Student: The target is the histone H1-like protein Hc1 from Fibrobacterota, or possibly one domain of it: MDLVQQLEQELVALKHEYEKFIKGNKSAGTRARKVLQNIKRTCQDLRVSIQGVKKESDGKKPEEEGDAS

The starting design is an 84-residue minibinder: PSALIRAVIEDVEVARKFKDEDARDNFLGEKFERLIAAMSEEVLEEAIRQAKELKARSKDKIVAQMYEDFILLAEFDLEERRAQ

A model of the two together, with the target as the first chain:
């Protein structure tokens, strides 16, 4: 499943929980907060994926990633 | 075993009797918020661990969701406490 499709499915879940929340279901609000965390993660993964495709499209544009844990 | 996790279990058992999903969710939400507020951070961490085990052992999907709702509420509360 690609990241855009995953984001679409997460938005469907968000709409479901958020609609229940605005009608007075507080537990749905808590579940919506979790869905929003997942959406944030998916959005970041998609941003990283786009950057990876952009680097391949540009050919030889190496960037330094001196990342030490 | 914590007396507070036993209270969570008891509230879940009472909630199982509700026919209306939204009423059930709101009943549990209020009970869970009060229980969480009474827990120290250490007790809350243990209650989360125990609730995850209860969820994993639950054969009823509705009961499993009830424990998941506790876990989510508790984890957000713990995160907020630690952000200070």
């Amino acid at each position: 499943m690609d990241l855009v499709q995953q984001l679409e499915q997460e938005l469907v879940a968000l709409k479901h929980e958020y609609e229940k929340f605005i009608k007075g279901n507080k537990s749905a609000g808590t579940r919506a907060r979790k869905v929003l965390q997942n959406i944030k993660r998916t959005c970041q993964d998609l941003r990283v994926s786009i950057q990876g495709v952009k680097k391949e499209s540009d050919g030889k544009k190496p960037e330094e990633e001196g990342d030490a844990s | 075993p914590s007396a507070l996790i036993r209270a969570v279990i008891e509230d879940v058992e009472v909630a199982r009797k509700f026919k209306d999903e939204d009423a059930r969710d709101n009943f549990l939400g209020e009970k869970f918020e009060r229980l969480i507020a009474a827990m120290s951070e250490e007790v809350l961490e243990e209650a989360i661990r125990q609730a995850k085990e209860l969820k994993a052992r639950s054969k009823d999907k509705i009961v499993a969701q009830m424990y998941e709702d506790f876990i989510l509420l508790a984890e957000f509360d713990l995160e907020e406490r630690r952000a200070q």

Where does it sit?

Tutor: On a lysine- and arginine-rich stretch, target Lys20 to Gln37, with helical parts flanking a loop at target Gly24 and Asn25. The binder's second helix meets the loop region, and its fourth lies against the helix that follows. Every structure and binding effect here is computed, with no laboratory measurement behind it. Residues belong to the binder unless assigned to the target, and the template is the best design so far.

Student: The first candidate is Glu21→Asn/Gln65→Phe. Glu21 forms a salt bridge with target Lys20, and Gln65 grazes target Arg31. What is expected relative to the template?

Tutor: Binding is likely much impaired, and no reliable pose emerges. Losing the charge pair may matter, though the bulky phenylalanine could also be responsible.

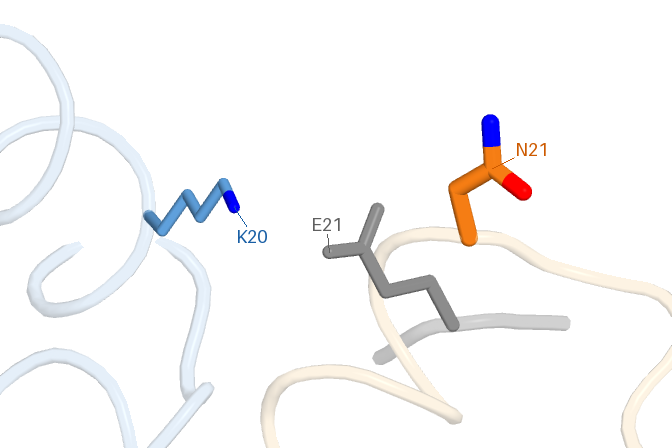
Glu21→Asn beside target Lys20, with the old side chain gray, the new one orange and target residues blue. The close-ups each come from a single predicted structure, whose polar contacts are dashed; the text goes by what most predictions agree on, which may be fewer bonds.

Student: Next is Asn26→Arg/Leu72→Met. Asn26 hydrogen-bonds to the backbone of target Gly24 and Lys26, while Leu72 rests against target Arg31 and Lys34. Should I expect a boost?

Tutor: No, expect a steep decline, with the binder's placement uncertain. Arginine may be too long for those backbone bonds, and it brings positive charge to a positive surface.

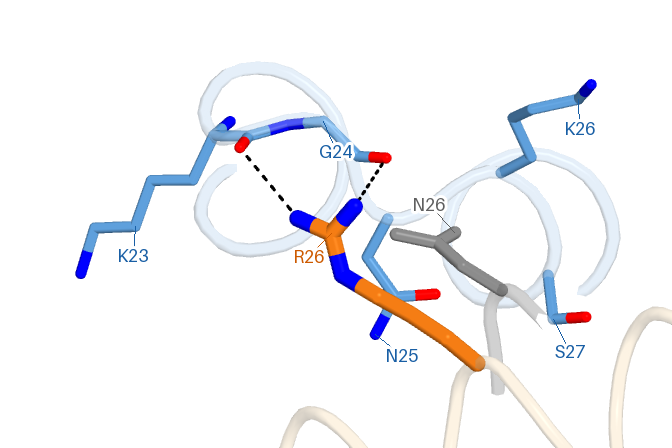
Asn26→Arg with target Lys23 through Ser27.

Student: Consider Asp25→Asn/Phe76→Thr. Asp25 hydrogen-bonds with target Asn25 and Ser27 and pairs with target Arg31. Phe76 covers target Thr30, Arg33, Lys34 and Gln37. Candidate and template bind about equally: true or false?

Tutor: False; predicted binding is far worse, without a dependable pose. Asparagine lacks the charge for a salt bridge, and threonine covers much less surface than a ring. Either loss could explain it.

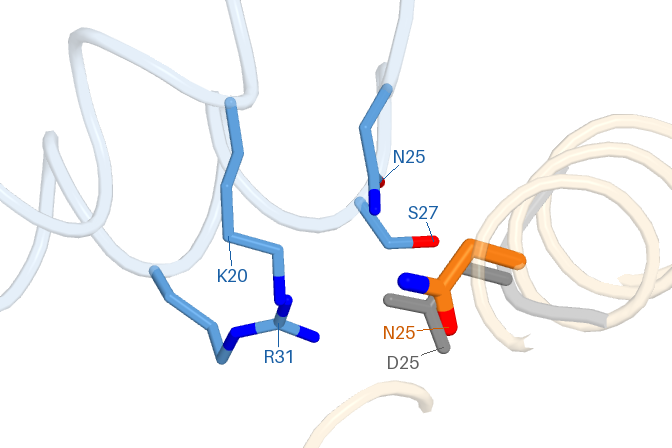
Asp25→Asn, overlaid on the template's pose, with target Asn25, Ser27 and Arg31.

Student: In Asp22→Glu/Phe76→Tyr, that ring changes alongside Asp22, which touches and hydrogen-bonds to target Asn25. Better or worse?

Tutor: Far worse in the prediction, which cannot place the binder securely. Both substitutions are conservative, so perhaps one site has little room for an extra methylene or hydroxyl.

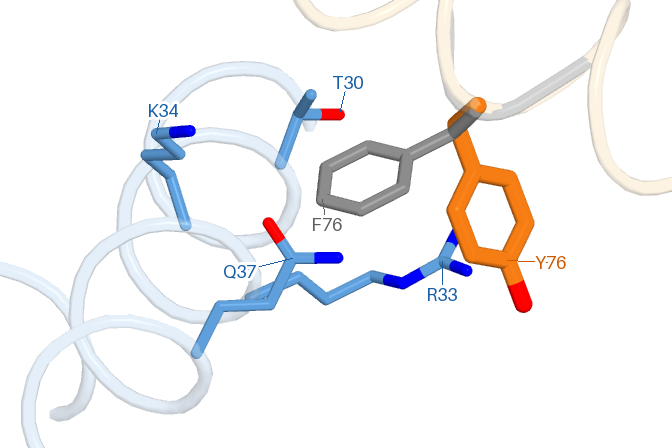
Phe76→Tyr on the template's pose, with target Thr30, Arg33, Lys34 and Gln37.

Student: Asp25→Thr/Leu73→Val changes the partner of target Arg31 and a leucine lying against target Thr30. Would it hurt the grip?

Tutor: Yes, modelled binding weakens sharply, and the docking is unclear. Threonine cannot replace the charge, and both new residues branch close to the backbone, which helices tend to dislike.

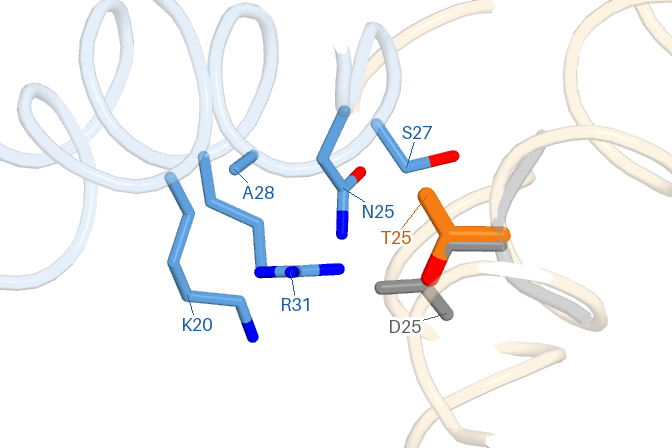
Asp25→Thr on the template's pose, near target Asn25, Ser27 and Arg31.

Student: Asn26→Ala/Phe76→Arg replaces the amide holding the target's backbone and the ring covering its helix. True or false: binding weakens?

Tutor: True, it is predicted to be much weaker, with no settled pose. Alanine's side chain cannot hydrogen-bond, and arginine may be repelled by target Arg33 and Lys34.

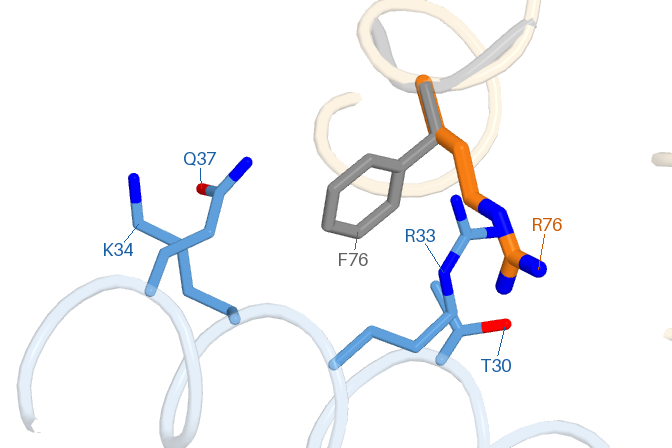
Phe76→Arg on the template's pose, with target Thr30, Arg33, Lys34 and Gln37.

Student: For Glu33→Met/Gln65→Ser, Glu33 has no lasting target contact and Gln65 only brushes target Arg31. What is the expected outcome?

Tutor: Likely severe impairment, with no trustworthy arrangement of the chains. The contacts don't explain this one.

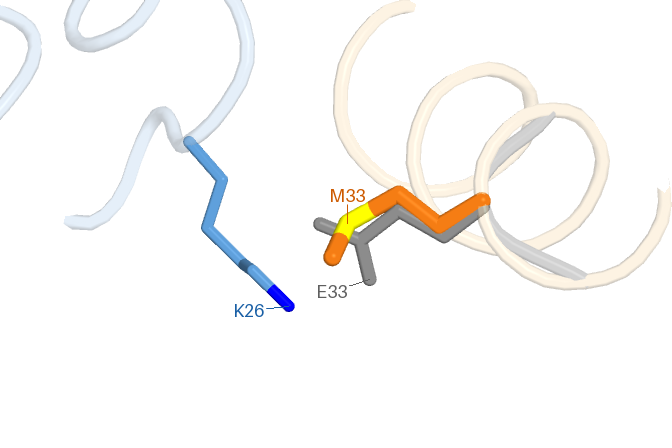
Glu33→Met on the template's pose, with target Lys26.

Student: Glu33→Tyr/Leu72→Phe changes that same glutamate and the leucine against target Arg31 and Lys34. Is a boost likely?

Tutor: No, expect a large drop and an unresolved pose. A rigid ring may fit those long side chains less well than leucine, although the tyrosine could contribute too.

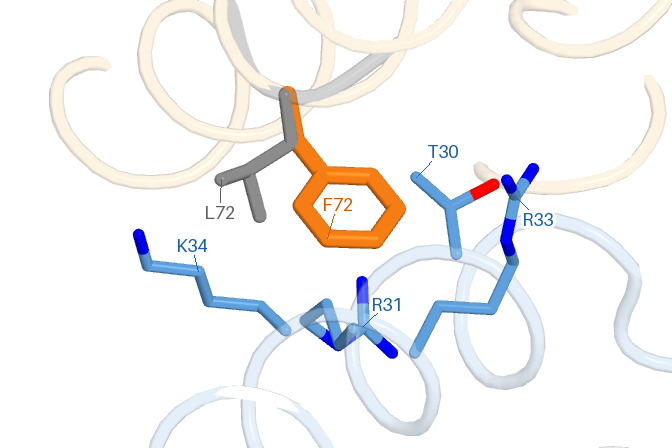
Leu72→Phe on the template's pose, near target Arg31 and Lys34.

Student: Take Asp11→His/Leu73→Met. Asp11, in the first helix, makes no regular target contact, and Leu73 touches target Thr30. Is it true that binding stays about equal?

Tutor: True, about equal as modelled, so the template stays. His11 remains out of contact, and Met73 still meets target Thr30, suggesting that another flexible hydrophobic side chain can do this job.

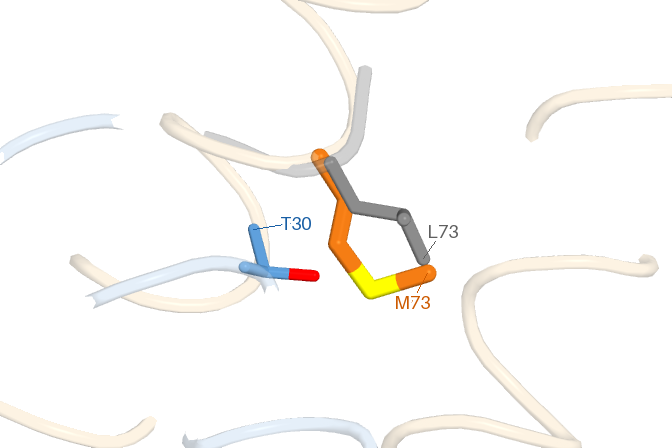
Leu73→Met beside target Thr30.

Student: Asp25→His/Glu33→Pro replaces the aspartate linking target Asn25, Ser27 and Arg31, plus the noncontacting glutamate. Does that leave binding better or worse?

Tutor: Much worse, by prediction, with no convincing pose. Histidine gives up the negative charge, and proline may distort the second helix.

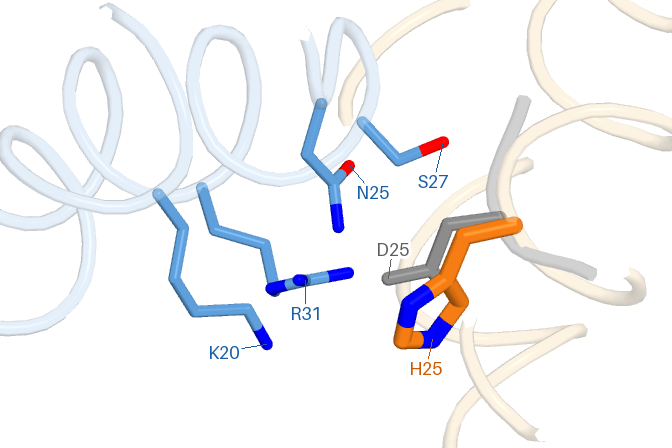
Asp25→His on the template's pose, with target Asn25, Ser27 and Arg31.

Student: In Glu33→Lys/Ile71→Val, neither original residue steadily touches the target. Would this hurt the grip?

Tutor: No, it is predicted to improve it, and both substitutions enter the template. Neither new residue makes a lasting contact, so the contacts offer no explanation. An effect within the binder's second or fourth helix is possible, but neither substitution can be credited alone.

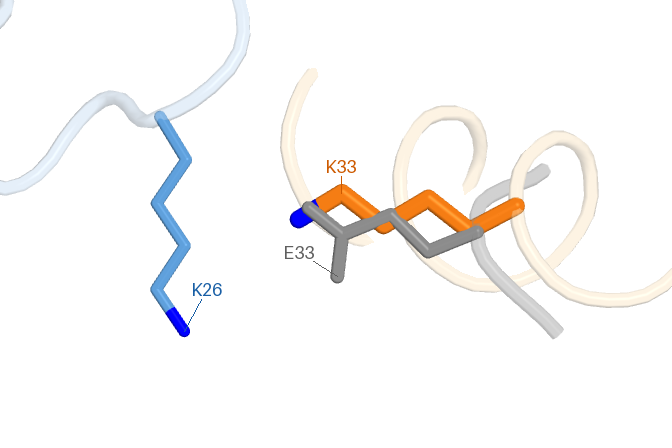
Glu33→Lys with target Lys26.

Student: Asp22→Glu/Glu46→Arg changes a hydrogen-bond partner of target Asn25 and a third-helix residue outside the interface. True or false: binding weakens?

Tutor: True, computed binding falls greatly, and the placement is unreliable. Both candidates carrying Glu22 fare badly, hinting that its extra length fits the loop poorly, though each includes another change.

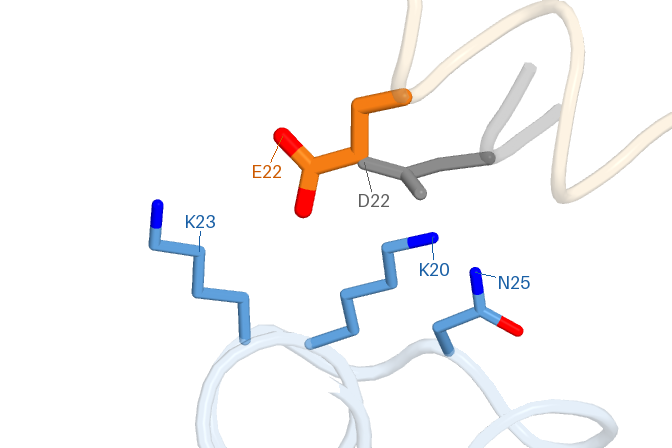
Asp22→Glu near target Lys20, Lys23 and Asn25.

Student: Asp25→Asn/Glu30→Gly alters the aspartate paired with target Arg31 and a glutamate grazing target Lys26. How should it compare with the template?

Tutor: Likely far weaker, with no clear docking. Asparagine keeps roughly aspartate's shape, which points to charge as important, but glycine could also loosen the helix.

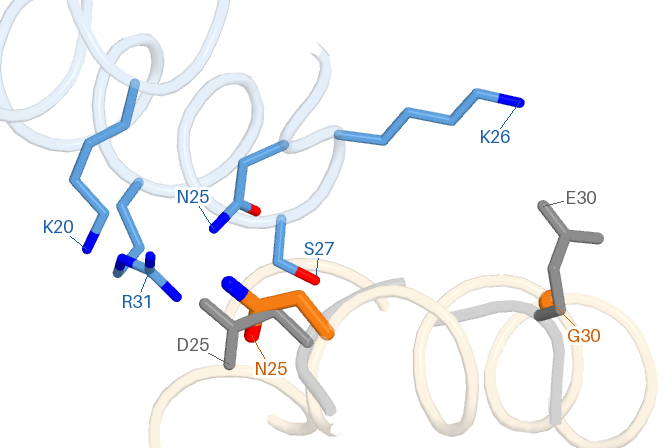
Asp25→Asn/Glu30→Gly on the template's pose, with target Asn25, Lys26, Ser27 and Arg31.

Student: With Asn26→Ile/Glu79→Lys, the old residues bond to the target's backbone and brush target Gln37, respectively. Should I expect a gain?

Tutor: No, expect a heavy loss and an uncertain pose. Isoleucine has no amide to offer the backbone, and lysine adds positive charge near a basic site; both may count.

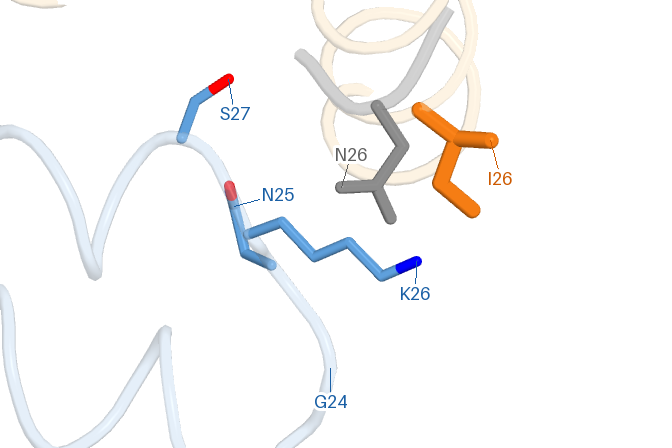
Asn26→Ile on the template's pose, with target Gly24 through Ser27.

Student: Now Glu30→Gln/Leu72→Tyr. Glu30 skims target Lys26, and Leu72 leans on target Arg31 and Lys34. Would a claim of equal binding hold?

Tutor: No, the candidate is modelled as far worse and cannot be reliably placed. Tyrosine may crowd the leucine's spot, while glutamine may give up some attraction to the positive target.

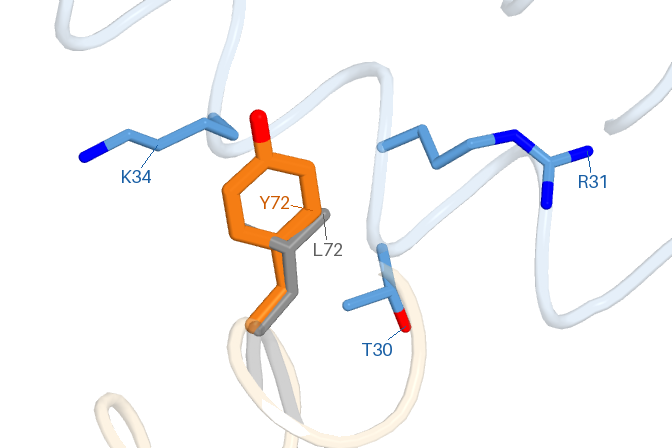
Leu72→Tyr on the template's pose, with target Thr30, Arg31 and Lys34.

Student: Glu21→Val/Phe76→Trp changes the partner of target Lys20 and the ring lying along the target's helix. Better or worse?

Tutor: Predicted to be much worse, with no firm pose. Valine cannot form the salt bridge, and tryptophan may be too large for the patch.

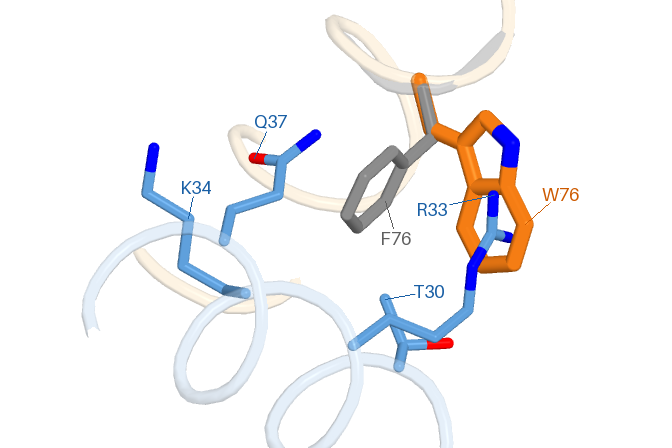
Phe76→Trp on the template's pose, with target Thr30, Arg33, Lys34 and Gln37.

Student: In Asp22→Thr/Gly29→Ala, Asp22 hydrogen-bonds to target Asn25, and Gly29 just reaches target Ser27. Would the grip suffer?

Tutor: No, it is expected to improve, and both substitutions join the template. Thr22 rests against target Asn25 without the hydrogen bond, Ala29 lightly touches target Lys26 and Ser27, and Asn26 gains packing against target Lys26. Alanine may steady the second helix, or threonine may fit the loop better; their effects aren't separated.

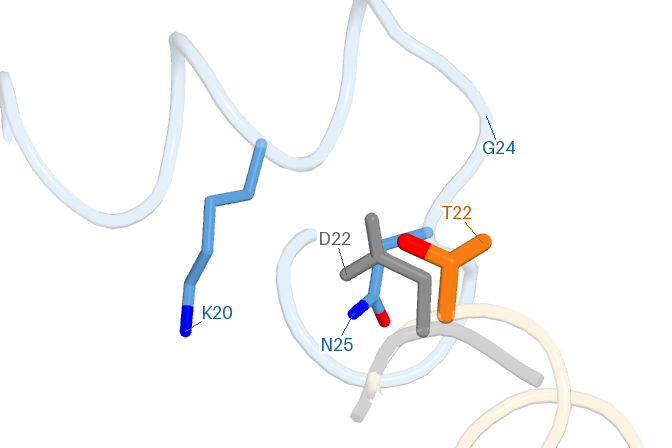
Asp22→Thr near target Lys20, Gly24 and Asn25.

Student: Ala29→Leu/Leu72→Tyr replaces that lightly touching alanine and the leucine against target Arg31 and Lys34. True or false: binding weakens?

Tutor: True, it is predicted to weaken, though a pose survives. Leu29 now presses against target Lys26, and Tyr72 keeps the leucine's partners. Larger side chains may touch the target while fitting it less comfortably.

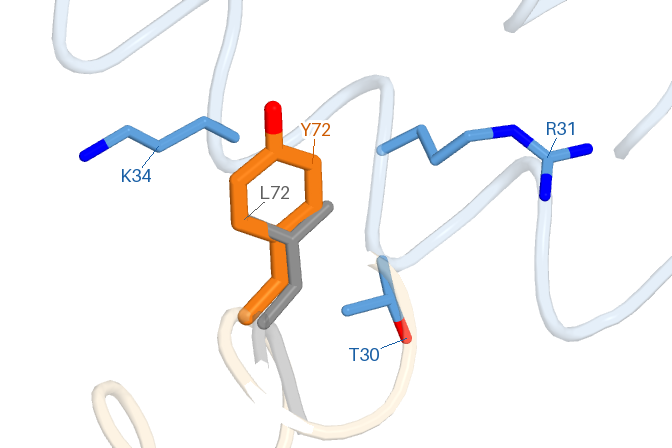
Leu72→Tyr beside target Thr30, Arg31 and Lys34.

Student: Arg16→Glu/Asp77→Ser changes residues in the first and fourth helices, neither in steady contact with the target. What is expected?

Tutor: Binding is likely comparable, so the template is kept. Neither replacement engages the target, which may be why little changes.

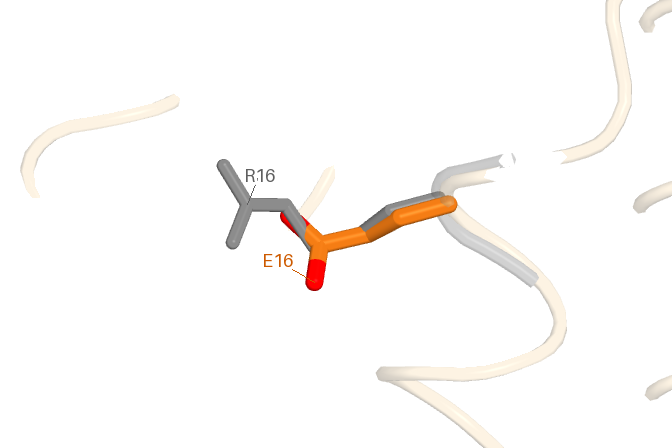
Arg16→Glu, with no target residue close enough to draw.

Student: Which design comes out best overall?

Tutor: The one carrying Asp22→Thr/Gly29→Ala/Glu33→Lys/Ile71→Val, with a confidently modelled interface and far better predicted binding than the start: PSALIRAVIEDVEVARKFKDETARDNFLAEKFKRLIAAMSEEVLEEAIRQAKELKARSKDKIVAQMYEDFVLLAEFDLEERRAQ

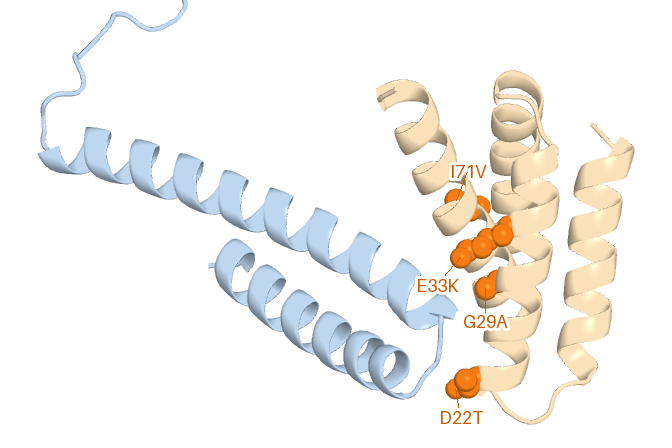
The final complex, with the target pale blue, the binder pale orange and side chains that differ from the start as orange spheres.

Student: So what does this target want from a binder?

Tutor: The predictions favor acidic side chains facing its positive ones: Glu21 for target Lys20, and Asp25 and Asp69 for target Arg31. The starting bridge from Glu80 to target Arg33 is absent from the final model, so it may be dispensable. Around the loop, they favor short hydrogen-bonding residues, Asp25 and Asn26, accompanied by compact Thr22 and Ala29.

Along the target's helix, they favor hydrophobic side chains of the original size: Leu72 against target Arg31 and Lys34, leucine or methionine at 73 against target Thr30, and Phe76 spanning target Thr30 to Gln37. Lys33 with Val71 is also favored, for reasons the contacts leave open.

They argue against removing the charge at 21 or 25, replacing Asn26 or Phe76, lengthening residue 22 to glutamate, or putting an aromatic ring at 72. Since every candidate pairs two substitutions, each of these single-position lessons is an inference.